# Mutation steps for a minibinder against putative cysteine protease YraA

Target, putative cysteine protease YraA (possibly one domain of it): MSTLQSSTRLQGKKIAILATDGFEQSELLSPRDALLNAGADIDIVSVKEGEITGWDEDKWGEKVSVDKLVTNASASDYDALMLPGGLFNPDTLRQDKHAKAFIDGFFGAEKNKPVAAICHAPWLLAEINKLRDRTVTSFPSIKSDLINAGANWVDEEVSVDQGLVTSRSPADLEAFNAKFIEEILEGKHQAH

Starting binder: QSYEQALRFYRRAEAFLRRAERYLQRAEREYRRNGKRSGEEEEEEQKYLADLRWEYTQAKVMYEFQKPKYEEAKYEYRRHHHHHHHH

All structures and changes in binding described here are computational predictions, and none has been measured.

Step 1. The starting binder, the initial running best, receives Phe16→Arg and Gln66→Phe. Phe16, in helix 1, lies against target Leu87, Phe88, Asp91 and Trp123, while Gln66, in helix 2, touches target Phe88. Predicted affinity decreases sharply. No reliable binding mode emerges, but a charge on this largely hydrophobic patch is a plausible cause.

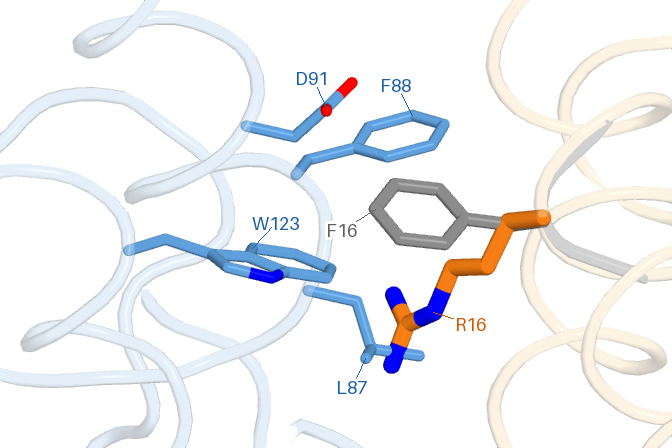
Phe16→Arg, overlaid on the earlier pose, by target Leu87, Phe88, Asp91 and Trp123, with the old side chain gray, the new one orange and target residues blue. Here and below, any dashes link polar atoms that lie close in one sampled model; some don't hold up in repeat predictions, and the text doesn't count them.

Step 2. Glu55→Arg and Val61→Phe alter helix 2. Glu55 hydrogen-bonds to target His120 and Ser141 and touches Phe139; Val61 rests on target Trp55. The variant is expected to be a much weaker binder. The binder shifts, and Phe61 still meets target Trp55, but Arg55 trades target His120 and Phe139 for Leu87 and Trp123. The histidine may need an acceptor that arginine cannot supply.

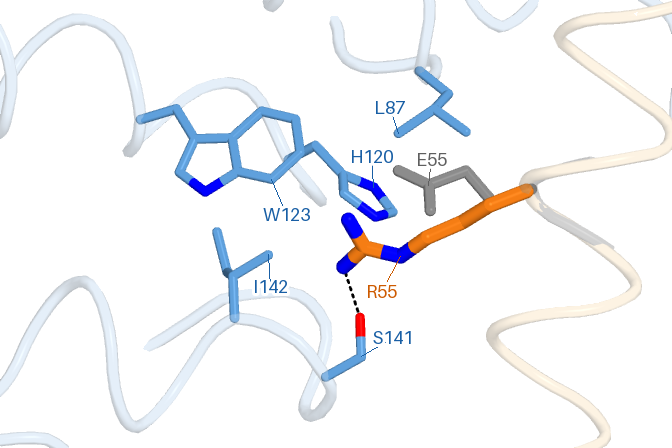
Glu55→Arg, with the old binder overlaid on the new pose, by target Leu87, His120, Trp123, Ser141 and Ile142.

Step 3. Glu55→Thr and Gln66→Val replace the partners of target His120 and Ser141 and of target Phe88, respectively. The result is a far poorer predicted binder. Its placement is uncertain, though threonine may be too short to preserve the hydrogen bonds.

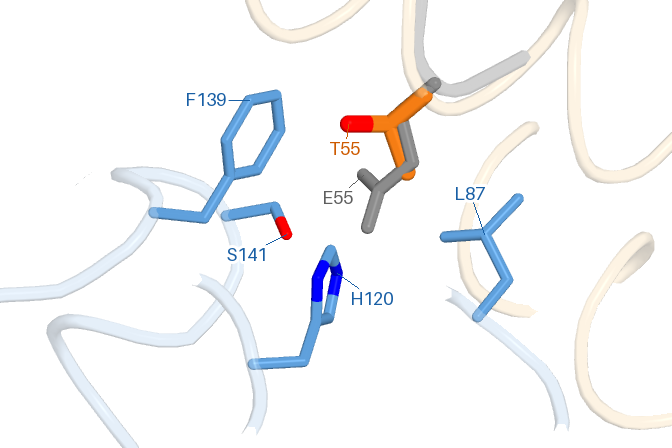
Glu55→Thr by target Leu87, His120, Phe139 and Ser141.

Step 4. Arg12→His is paired with Asp51→Lys. Arg12 forms a salt bridge with target Asp91, close to the like-charged target Arg94, and Asp51 lies on target Phe139 and Pro140. A large decrease in predicted affinity follows. Without a dependable pose, the lost bridge and the charge reversal cannot be told apart as causes.

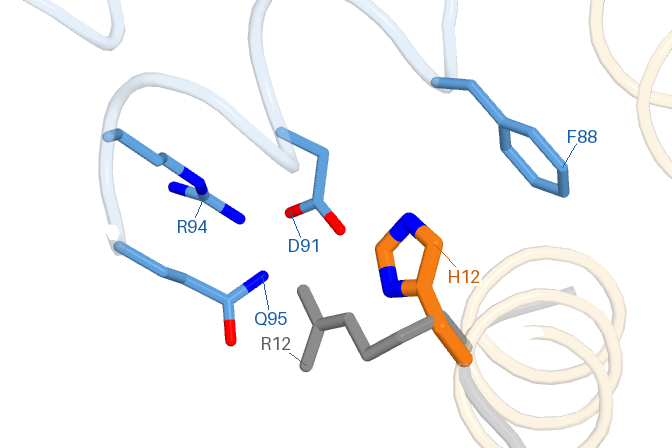
Arg12→His, overlaid on the earlier pose, by target Phe88, Asp91, Arg94 and Gln95.

Step 5. Phe16→Tyr and Met62→Ser change residues that share target Leu87 and Phe88; Met62 also reaches target Trp55. This design is expected to be a far weaker binder. It cannot be positioned confidently. Both mutations bring hydroxyls to a nonpolar surface, and serine also gives up bulk, which probably weakens packing.

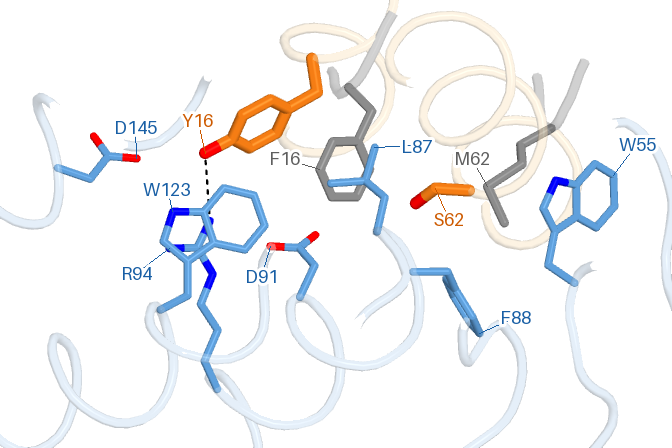
Phe16→Tyr and Met62→Ser by target Trp55, Leu87, Phe88, Asp91, Arg94, Trp123 and Asp145.

Step 6. The mutations are Tyr48→Phe, at a contact with target Pro140, and Ala59→Met, where the binder only grazes target Leu87. Predicted affinity decreases greatly. No trustworthy complex is available to explain this, although methionine might crowd a space suited to alanine.

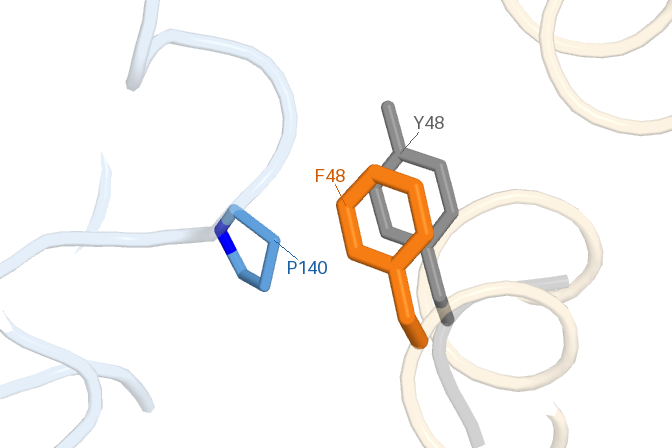
Tyr48→Phe by target Pro140.

Step 7. Arg19→Val accompanies Tyr48→Asp. Arg19 forms a salt bridge with target Asp145 and a hydrogen bond to the target's Ser141 backbone, and Tyr48 covers target Pro140. The pair yields a much poorer predicted binder. The pose is unresolved, but valine can make neither polar interaction, and aspartate offers proline no ring to rest against.

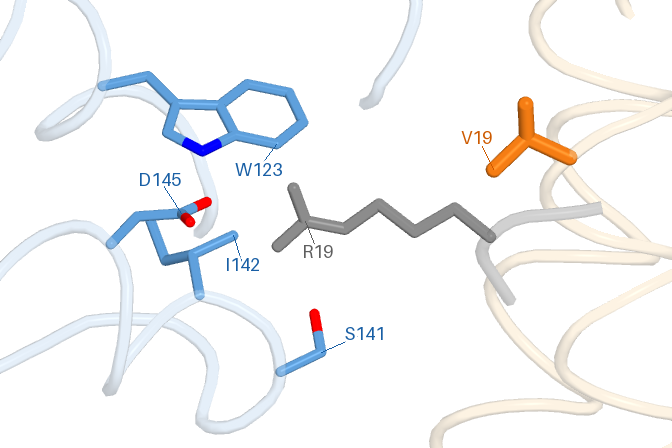
Arg19→Val by target Trp123, Ser141, Ile142 and Asp145.

Step 8. Arg12→Gly, Phe16→Glu and Glu55→Asn alter the bridge to target Asp91, the packing around target Leu87, and the hydrogen bonds to target His120 and Ser141. Predicted affinity decreases steeply. No credible pose remains. Among several possible causes, Glu16 would place an acid beside target Asp91, and glycine may loosen helix 1.

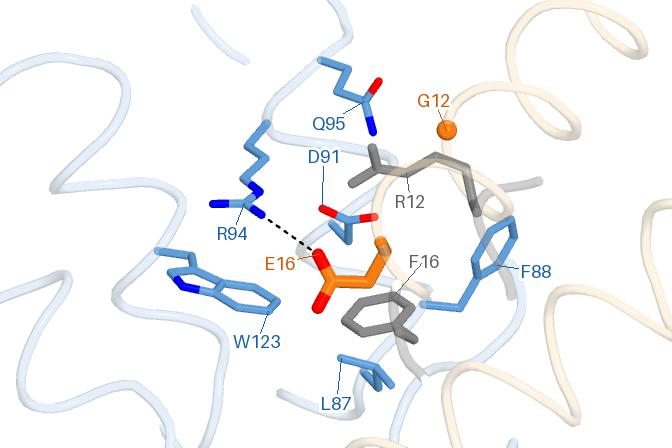
Phe16→Glu and Arg12→Gly by target Leu87, Phe88, Asp91, Arg94, Gln95 and Trp123.

Step 9. Phe16→Leu, Phe65→His and Gln66→Ile are combined. Phe16 occupies the target patch around Leu87 and Trp123, Phe65 touches target Trp60, and Gln66 touches target Phe88. The variant is expected to be a much stronger binder and becomes the running best, carrying all three mutations forward. Leu16 and Ile66 retain their predecessors' partners, and His65 adds target Trp55. Binder Arg19 now reaches target Trp123, and binder Glu55 reaches target Leu87. Well-fitting aliphatic side chains may seat the helices better, though no single mutation can be credited.

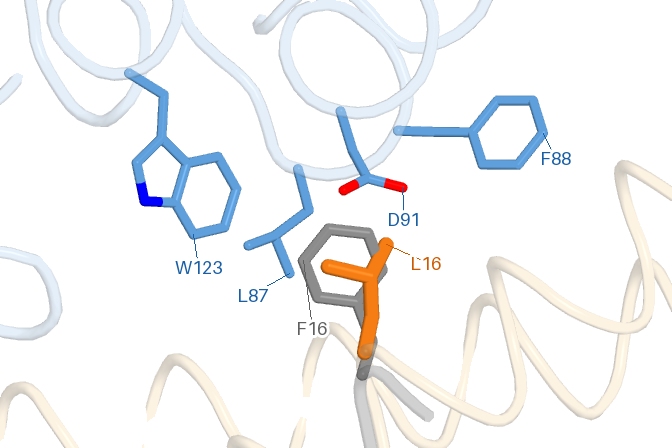
Phe16→Leu by target Leu87, Phe88, Asp91 and Trp123.

Step 10. Arg19→Lys and Val61→Phe come next. Arg19 engages target Trp123, Ser141 and Asp145, and Val61 touches target Trp55 and Asp58. Relative to the new running best, predicted affinity decreases sharply. Lys19 keeps only the Asp145 salt bridge, and Phe61 keeps only Asp58. Charge alone may not replace arginine's broad guanidinium group, but Phe61, also present in step 2, could be responsible.

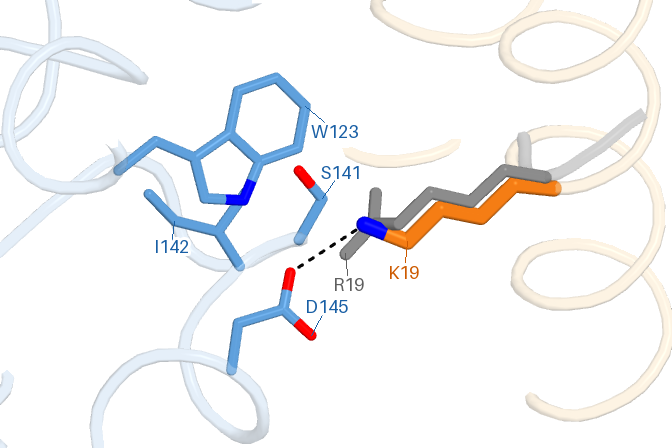
Arg19→Lys by target Trp123, Ser141, Ile142 and Asp145.

Step 11. This step joins Arg19→Ala, Trp54→Tyr and Glu55→Val. Arg19 bridges to target Asp145, Trp54 rests on target Phe139, and Glu55 bonds to target His120 and Ser141. A far poorer predicted binder results. Tyr54 retains Phe139, Ala19 makes no lasting contact, and Val55 merely leans on target Leu87 and Phe139. Binder Arg12 also loses its salt bridge. The missing polar interactions are the likely cost.

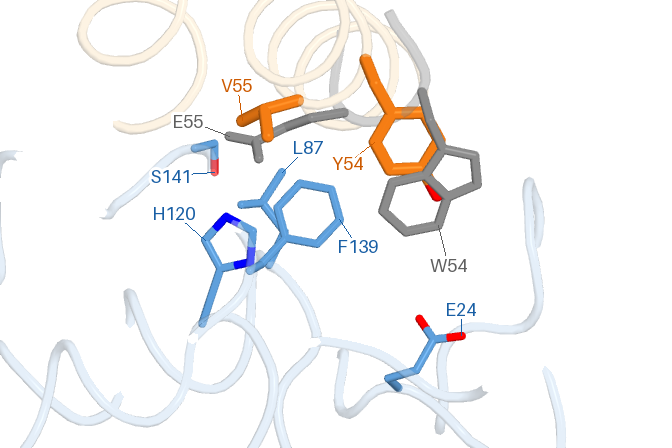
Glu55→Val and Trp54→Tyr by target Glu24, Leu87, His120, Phe139 and Ser141.

Step 12. Arg12→Thr and His65→Gly replace a residue contacting target Asp91 and Gln95 and one lying on target Trp55 and Trp60. Predicted affinity is essentially unchanged, and the running best stands. Thr12 touches target Phe88, while Gly65 has no stable partner. The Asp91 bridge and His65 packing thus appear dispensable, unless the new contact compensates.

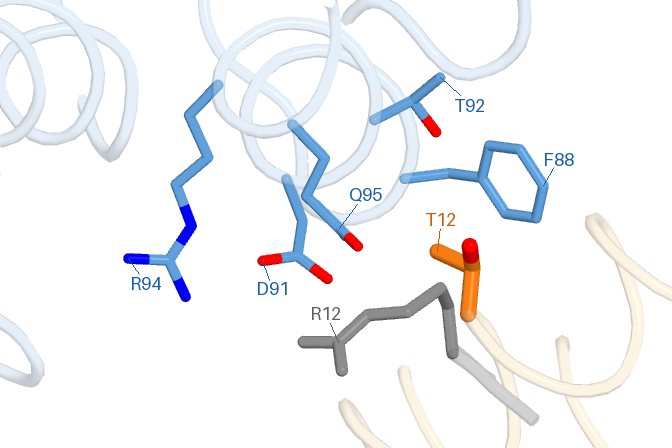
Arg12→Thr by target Phe88, Asp91, Thr92, Arg94 and Gln95.

Step 13. Phe9→Glu and Ile66→Thr, both at contacts with target Phe88, accompany Arg19→Ala, at the bridge to target Asp145. This combination is expected to be a much weaker binder. None of the new residues holds a steady contact, and the binder moves, taking Leu16 off target Phe88. Uncovering that ring while removing Arg19 probably loosens the interface.

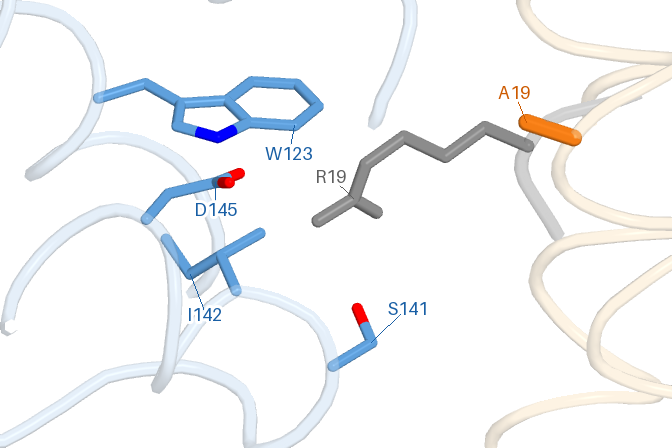
Arg19→Ala by target Trp123, Ser141, Ile142 and Asp145.

Step 14. The mutations are Leu16→Met, Arg19→Gln and Leu52→Met. Leu16 and Arg19 share target Trp123, Arg19 also bonds to target Ser141 and Asp145, and Leu52 touches Ser141. Predicted affinity decreases. Met52 keeps its partner, but Met16 loses Trp123 and Gln19 only brushes it. Neutral glutamine cannot form the salt bridge, which may account for part of the decline.

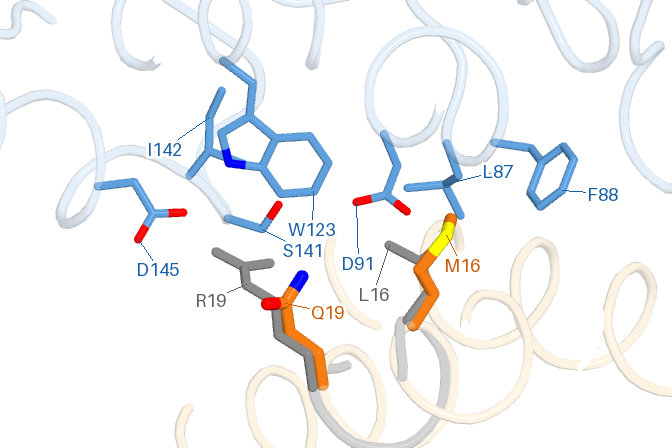
Leu16→Met and Arg19→Gln by target Leu87, Phe88, Asp91, Trp123, Ser141, Ile142 and Asp145.

Step 15. Arg12→Asn, Leu52→Phe and Glu55→Asp change the partners of target Asp91, of Ser141, and of Leu87, His120 and Ser141, respectively. The variant is a comparable predicted binder and is not carried forward. Asn12 meets target Phe88, Phe52 stays on Ser141, and Asp55 preserves both hydrogen bonds, suggesting that the carboxylate matters more than its reach. Binder Arg19 gives up its Trp123 and Ser141 contacts but gains a bridge to target Asp91, perhaps standing in for Arg12.

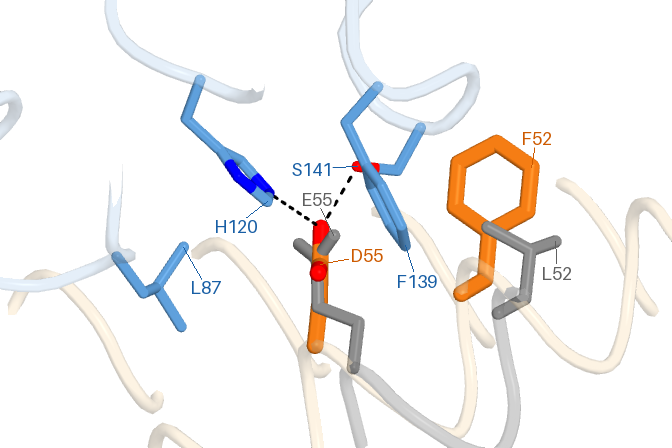
Glu55→Asp and Leu52→Phe by target Leu87, His120, Phe139 and Ser141.

Step 16. Arg19→Val and Glu55→Met replace the residues that bond to target Asp145, Ser141 and His120. Predicted affinity decreases by a wide margin. Val19 finds no steady partner, and Met55 lies against target Leu87, Trp123 and Ser141 without hydrogen bonding. Nonpolar contact apparently cannot replace these polar interactions.

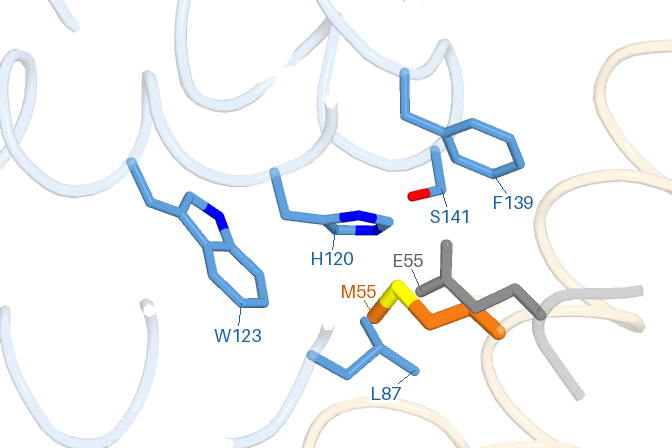
Glu55→Met by target Leu87, His120, Trp123, Phe139 and Ser141.

Step 17. Phe9→Asn and Tyr23→Leu alter helix 1, where Phe9 touches target Phe88 and Tyr23 skims target Ser141, Ser144 and Asp145. The design is expected to be a stronger binder and becomes the running best. Asn9 retains Phe88, and Leu23 only grazes Ser141. Binder Arg12 now packs against target Phe88, Asp91 and Thr92 and leaves target Arg94. Reduced repulsion may help, but the mutated residues' own contacts do not explain the gain.

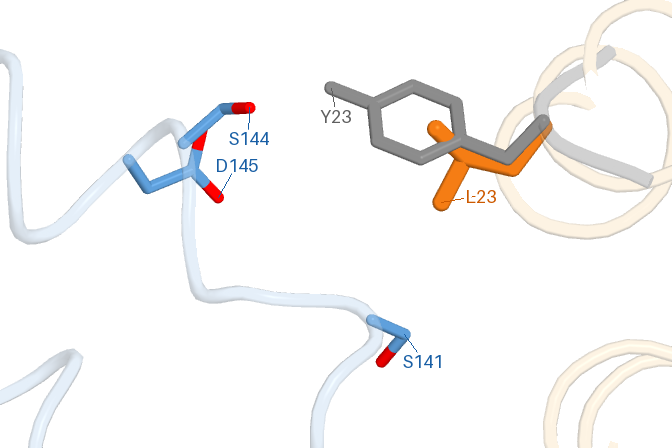
Tyr23→Leu by target Ser141, Ser144 and Asp145.

The best design overall carries Phe9→Asn, Phe16→Leu, Tyr23→Leu, Phe65→His and Gln66→Ile. It has a confidently modelled interface and is a far better predicted binder than the start.

Final binder: QSYEQALRNYRRAEALLRRAERLLQRAEREYRRNGKRSGEEEEEEQKYLADLRWEYTQAKVMYEHIKPKYEEAKYEYRRHHHHHHHH

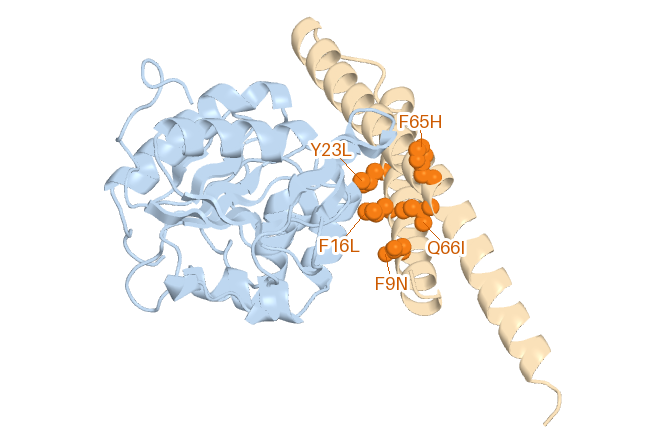
The final complex, with the target pale blue, the binder pale orange and side chains that differ from the start as orange spheres.

The predictions favor nonpolar cover for target Leu87, Phe88 and Trp123, with the best design using Leu16, Met62 and Ile66. They also favor Arg19 facing target Asp145, and glutamate or aspartate at binder position 55 facing target His120 and Ser141. Binder Tyr48, Asp51 and Trp54 against target Phe139 and Pro140, and Val61 against target Trp55, are best retained, since every variant changing them is a poorer predicted binder. Binder positions 12, 52 and 65 appear more tolerant, and positions 9 and 23 need no aromatic ring.

The changes to avoid are charged or hydroxyl-bearing residues at binder position 16, replacement of Arg19, loss of the carboxylate at 55 and phenylalanine at 61. Because mutations were always tested in groups, each of these preferences is an inference.